Mutations at the interface of a nanobody with phosphoribosylglycinamide formyltransferase 1

The target is phosphoribosylglycinamide formyltransferase 1 from Bacteria candidate phyla.

Target sequence: MRVVVLFSGGASALKYLLGHDANLHVKYQFVGAFTDAKQVSGIELARQAGISVEVLDYREFVRERRAKFSDPLVRREYFAKAAERIAKWQPDILMHSGFMLIITEPVLSAYKNRILNVHPADLTITDESGRRKYTGMDAVSKAIQAGEKYTRSTIHLVAEEVDGGPIVVLSEPLAVETGVDPKAHQEKMKWVCDGPAYQKALELMADGRVWLDTKTGQVEIR

Starting nanobody, numbered sequentially along the chain: QVQLVESGGGLVQAGGSLRLSCAASGFTFDLIQWGWYRQAPGKEREFVAAIILEVDFTYYADSVKGRFTISRDNAKNTVYLQMNSLKPEDTAVYYCAVRGPDKESIGRSKYYWGQGTQVTVSS

All structures and outcomes described here are computed predictions, and none comes from experiment.

The first mutant, with histidine in place of the binder's Tyr111, is predicted to bind the target as well as its parent, the starting design. The tyrosine, in CDR3, only grazes target Gln90, and the histidine finds no lasting partner. Little appears to depend on this ring, and the parent is kept.

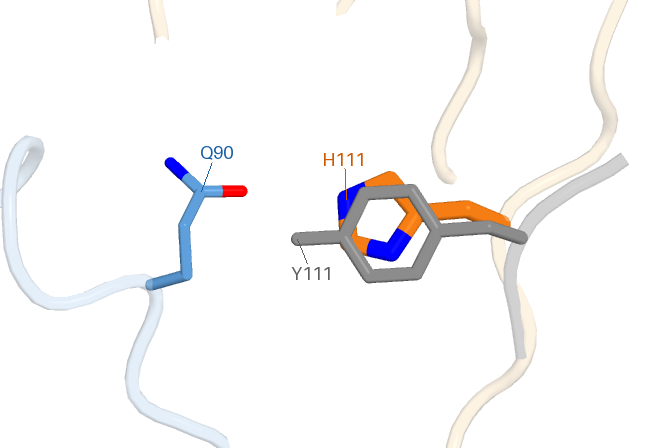
Histidine (orange) in place of the binder's Tyr111 (gray), beside target Gln90 (blue). Dashes in these pictures mark polar contacts in a single prediction; some don't hold up in repeat predictions, and the text doesn't count them.

Modeling suggests that asparagine in place of Tyr59, in the binder's CDR2, costs affinity. The tyrosine lies against Glu84 and Ala87 of a target helix, whereas asparagine only brushes these and Ala83. The shorter side chain probably cannot cover the helix as a broad ring does, and the tyrosine stays.

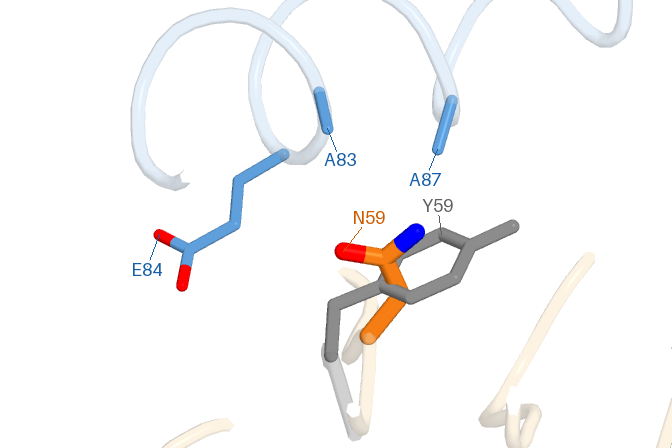
Asparagine in place of binder Tyr59, with target Ala83, Glu84 and Ala87.

Phenylalanine in place of Val55 and leucine in place of Ser109 in the binder seem, in the model, to hurt binding badly. Val55, in CDR2, rests on the target's Glu105, Pro106 and Ser109, of which phenylalanine keeps only Glu105. In CDR3, leucine still touches target Arg114 but cannot form the serine's hydrogen bond to it. Either loss could be responsible, and both mutations are discarded.

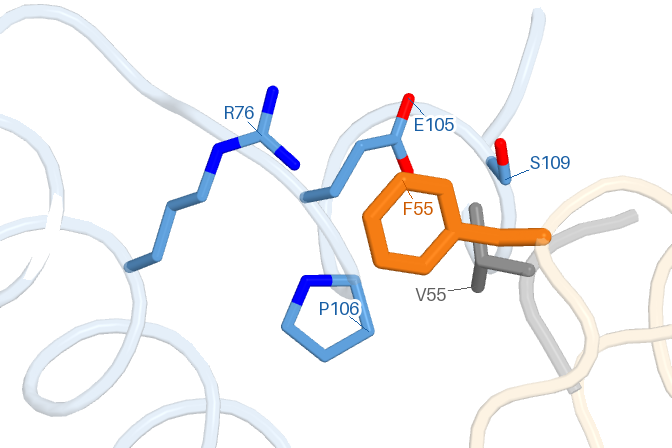
Phenylalanine in place of binder Val55, with target Glu105, Pro106 and Ser109.

Tyrosine alone in place of the binder's Ser109 makes predicted binding weaker. The ring meets target Pro91, Asp92 and Arg114 and forms a hydrogen bond to the Pro91 backbone. However, the serine's bond to Arg114 disappears, as does that from binder Arg108 to the backbone of target Ala206. The added bulk may disturb the loop, and serine is retained.

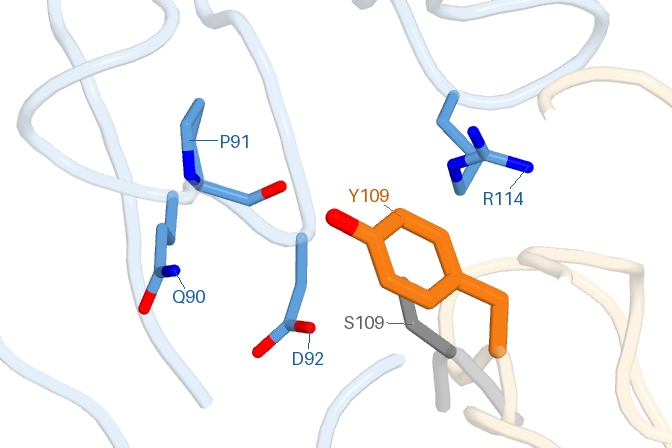
Tyrosine in place of binder Ser109, with target Pro91, Asp92 and Arg114.

Set against the parent, a binder with glycine in place of Glu104 and threonine in place of Ser109 is predicted to be equivalent. Glycine gives up most of the glutamate's contact with target Trp211, while threonine lies against target Arg114 and turns its hydrogen bond to Asp92. Binder Arg99 gains a salt bridge to that aspartate, but binder Phe47 leaves target Gln90. Gains and losses may cancel, and the parent stands.

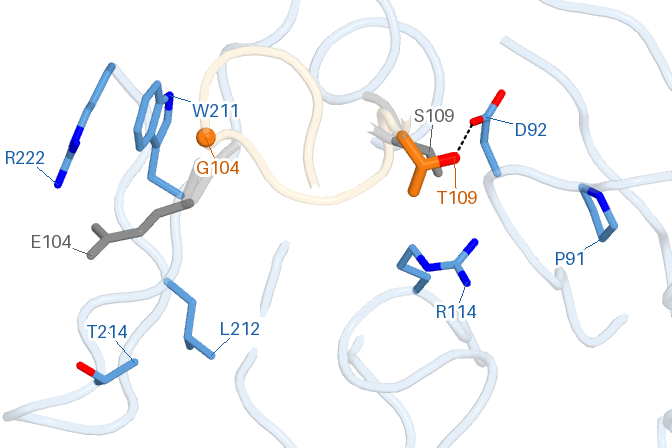
Glycine in place of binder Glu104 and threonine in place of binder Ser109, with target Asp92, Arg114 and Trp211.

The mutant with leucine in place of Phe57, in the binder's CDR2, is predicted to be a better binder and becomes the parent. Phenylalanine sits on target Ala80 and Pro106, whereas leucine settles on Ala83, and the nanobody shifts. Binder Glu54, Val55 and Tyr59 now reach target Ser109, Ala110 and Lys88, respectively, although binder Ile52 leaves target Ser109 and Val55 leaves target Glu105. The smaller side chain plausibly lets CDR2 seat better against the helices.

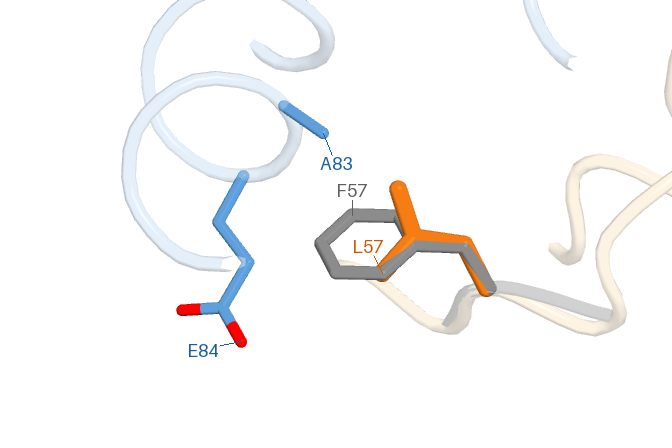
Leucine in place of binder Phe57, with target Ala83 and Glu84 and the old binder laid onto the new pose.

With leucine in place of Val55, tyrosine in place of Leu57 and methionine in place of Arg108, the binder loses much of its modeled affinity. Leu55 misses target Ala110, Tyr57 moves from target Ala83 to Pro106, and binder Tyr59 loses target Lys88, undoing much of the new CDR2 arrangement. Met108 trades target Gly208 for Met1 and Ala206. Crowding in CDR2 is a reasonable explanation, though no mutation is isolated, and none is kept.

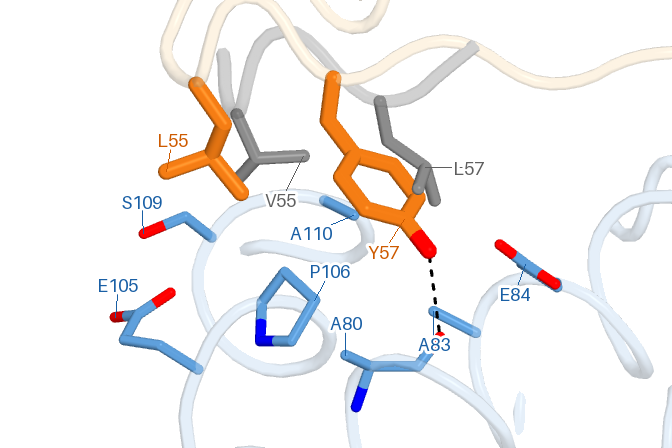
Leucine in place of binder Val55 and tyrosine in place of binder Leu57, with target Ala83, Pro106, Ser109 and Ala110.

Glycine in place of Glu104 and arginine in place of Ser105, both in the binder's CDR3, appear to help predicted binding and are carried forward. Gly104 exchanges side-chain contact with target Trp211 for a main-chain hydrogen bond with Leu212. Arg105 keeps the serine's contacts with target Gly208 and Trp211 and adds a hydrogen bond to the Gly208 backbone. Binder Ile106 also reaches Trp211, while binder Tyr111 loses a bond to target Gln90. The loop seems to pair more closely with the target strand, but since glycine brought no net gain alongside threonine, the credit belongs to the pair.

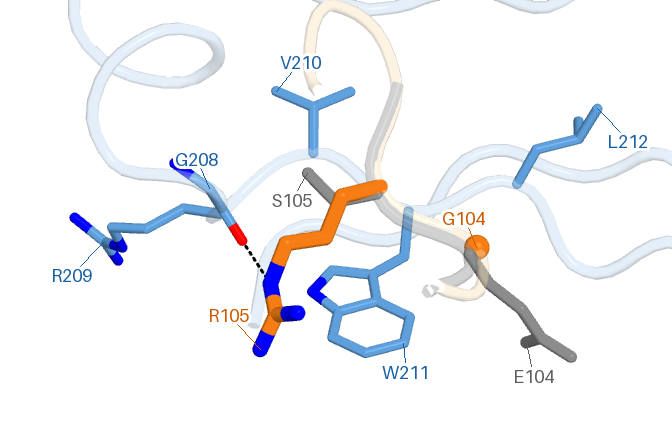
Glycine in place of binder Glu104 and arginine in place of binder Ser105, with target Gly208, Trp211 and Leu212.

Isoleucine in place of Gly104, threonine in place of Gly107 and asparagine in place of Tyr111 make the binder's predicted affinity far weaker. Ile104 preserves the bond with target Leu212 and adds contact with Trp211. Thr107 fills space against target Ile93 and Met205, bonding to the latter's backbone, and Asn111, like the tyrosine, hardly reaches target Gln90. Yet the nanobody shifts, and binder Phe47, Glu54 and Val55 lose target Gln90, Ser109 and Pro106, respectively. The local gains do not explain the result; the loop may need its glycines to fit. The parent is kept.

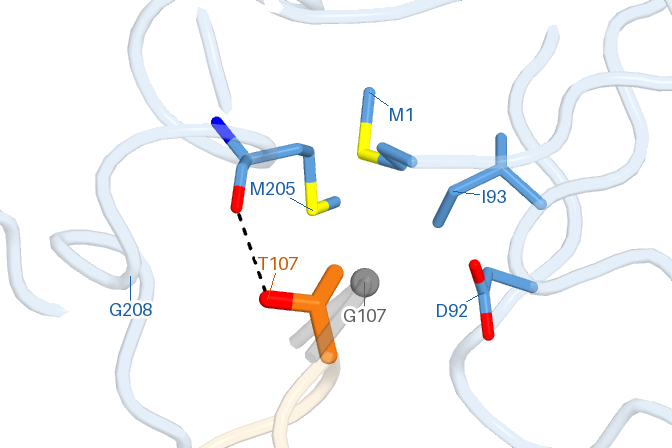
Threonine in place of binder Gly107, with target Ile93 and Met205.

Compared with the parent, a mutant with aspartate in place of Gly104, tryptophan in place of Arg105 and serine in place of Arg108 is a weaker binder in the model. All three stay in contact with the target, but their hydrogen bonds to the backbone of target Leu212, Gly208 and Ala206 are gone, and the main chain of Ser108 bonds to target Arg114 instead. The nanobody shifts, drawing framework Tyr37 and Phe47 from target Gln90 toward Ala87. A looser hold on the target backbone is a likely cause, and the mutant is set aside.

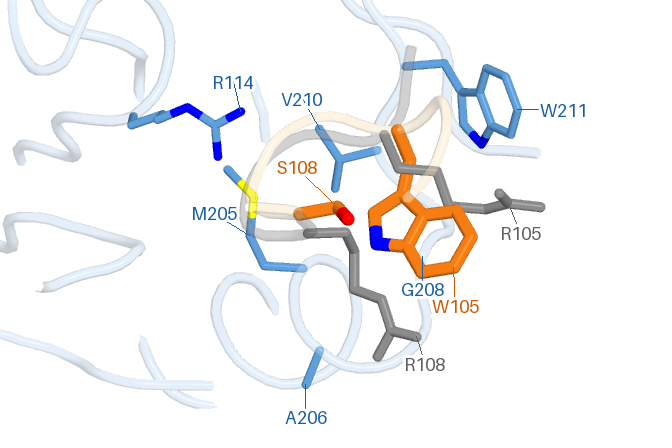
Tryptophan in place of binder Arg105 and serine in place of binder Arg108, with target Arg114, Ala206, Gly208 and Trp211.

With tyrosine in place of Lys103 and valine in place of Ser109, the nanobody is predicted to be a far worse binder. The tyrosine largely loses the lysine's contact with target Trp211. Valine rests on target Arg114 but has no hydroxyl to offer Asp92, which the serine lightly touches. Binder Tyr37 and Phe47 also let go of target Gln90. The blame cannot be divided, and neither mutation is retained.

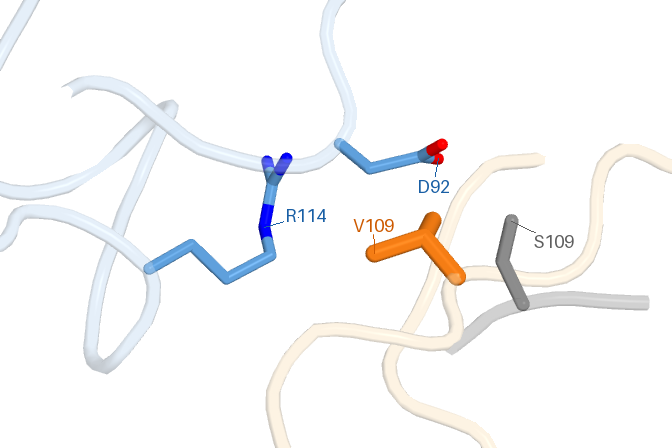
Valine in place of binder Ser109, with target Asp92 and Arg114.

Modeling suggests a severe loss of affinity when the binder has phenylalanine in place of Leu57 and arginine in place of Ile106, and the mutant is rejected. No reliable bound arrangement emerges, so new contacts cannot be described. Leu57 ordinarily touches target Ala83, while Ile106 nestles among target Leu157, Met205, Val210, Trp211 and Leu212 and pairs its backbone with Val210. Because the starting design accommodates phenylalanine, suspicion falls mainly on placing a charge in this hydrophobic patch.

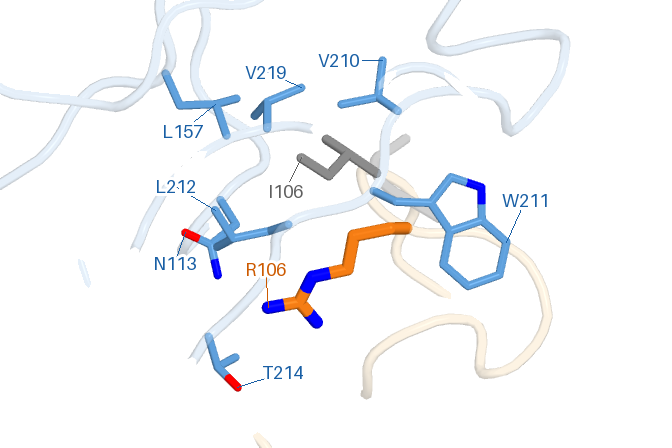
Arginine in place of binder Ile106, with target Leu157, Val210, Trp211 and Leu212.

Leucine in place of Ile32, in the binder's CDR1, seems neutral for predicted binding. The isoleucine only skims target Arg114, and its isomer makes no persistent contact, so there is little to lose. The parent is unchanged.

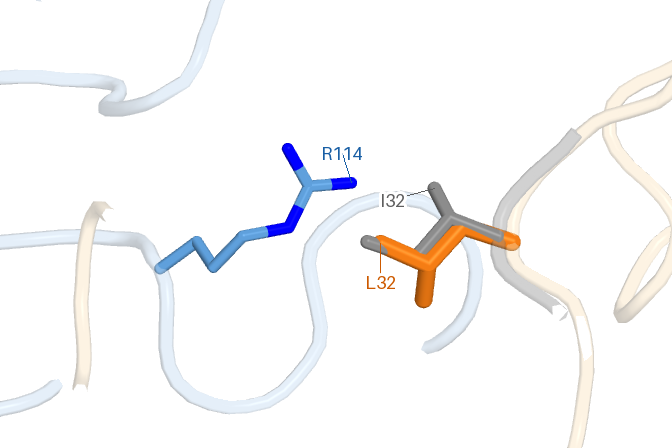
Leucine in place of binder Ile32, with target Arg114.

Aspartate in place of Gln33, methionine in place of Trp34 and proline in place of Arg108 make the binder's predicted affinity stronger, giving a new parent. In CDR1, position 33 remains at the fringe of target Gln90 and position 34 has no stable target contact. Proline gives up the arginine's bond to the target Ala206 backbone and its contact with Gly208, lying instead against Met1 and Ala206. Binder Tyr59 and Arg99 gain hydrogen bonds to target Gln90, and Arg99 no longer sits close to the like charge of target Arg114, which binder Ile32 now contacts. Binder Phe47 and Lys103 lose their contacts with target Gln90 and Trp211. Methionine at 108 touched the same residues as proline in a much poorer mutant, so those contacts alone are no explanation. Proline may stiffen the loop, or the CDR1 mutations may act indirectly.

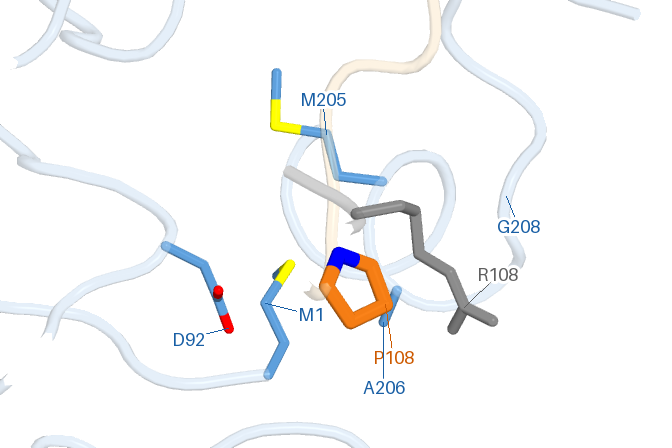
Proline in place of binder Arg108, with target Met1, Ala206 and Gly208.

Set against this parent, a mutant with isoleucine in place of Leu31 and glutamate in place of Asp102 is predicted to bind equally well. Binder position 31 has no consistent target contact with either residue. The longer glutamate reaches target Trp211 more fully, while binder Tyr111 loses a hydrogen bond to target Gln90. These small changes may offset each other, and neither mutation is adopted.

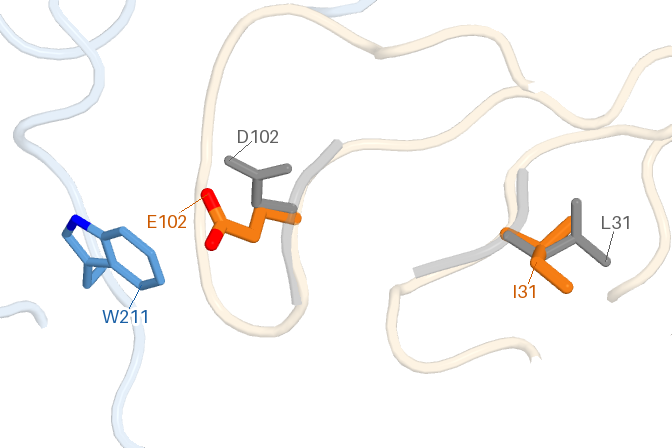
Isoleucine in place of binder Leu31 and glutamate in place of binder Asp102, with target Trp211.

The mutant with leucine in place of Ile32, proline in place of Thr58 and glutamate in place of Asp102 is likewise predicted to match the parent, which is kept. Leucine maintains the contact with target Arg114, binder position 58 stays out of the interface, and glutamate again meets target Trp211 without evident benefit.

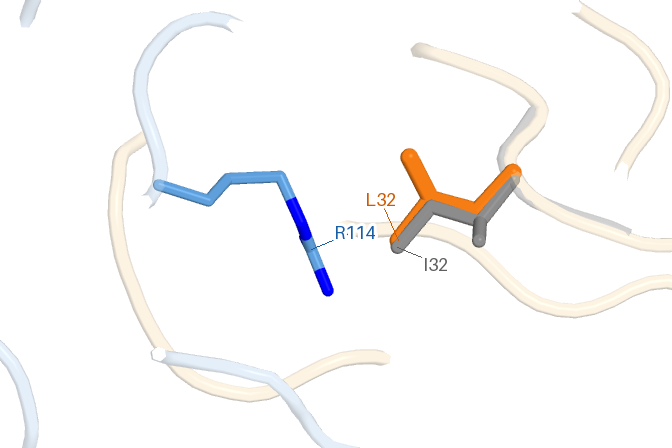
Leucine in place of binder Ile32, with target Arg114.

The best design overall carries Asp33, Met34, Leu57, Gly104, Arg105 and Pro108. It is predicted to bind far better than the starting nanobody, through a confidently modeled interface.

Final sequence: QVQLVESGGGLVQAGGSLRLSCAASGFTFDLIDMGWYRQAPGKEREFVAAIILEVDLTYYADSVKGRFTISRDNAKNTVYLQMNSLKPEDTAVYYCAVRGPDKGRIGPSKYYWGQGTQVTVSS

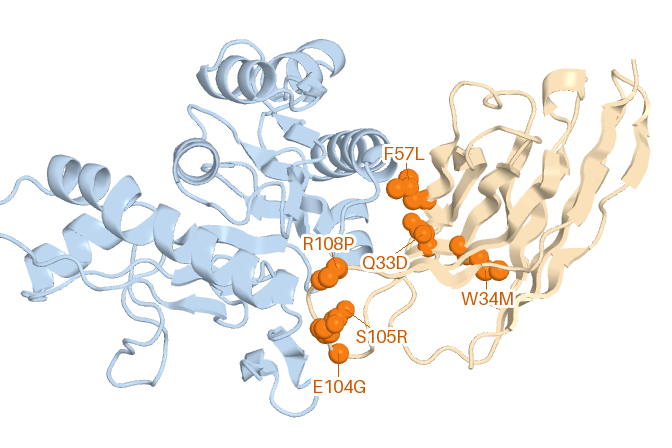
The final complex, with the target in pale blue, the binder in pale orange and side chains that differ from the start as orange spheres.

The predictions favor a binder that holds three parts of this target. Along the strand from target Val210 to Leu212, they favor main-chain pairing through binder Gly104 and Ile106, with the hydrophobic isoleucine against target Leu157, Met205 and Val210, and binder Arg105 lying over target Trp211. On the target helices bearing Ala83 and Pro106, they favor compact aliphatic residues at binder positions 55 and 57 and a broad tyrosine at 59. Around target Gln90 and Asp92, they favor polar partners: hydrogen bonds from binder Tyr37 and Tyr59, a salt bridge from binder Arg99, and a small hydroxyl-bearing residue at binder position 109. Proline at 108 is favored only as tested, together with Asp33 and Met34, while conservative changes at 31, 32 and 102 matter little. The predictions argue against shortening the binder's Tyr59 or putting a large ring at its position 109 and, less certainly because the mutations came in combination, against a charge at 106, extra bulk at 55, a purely hydrophobic residue at 109, and replacement of the glycines at 104 and 107.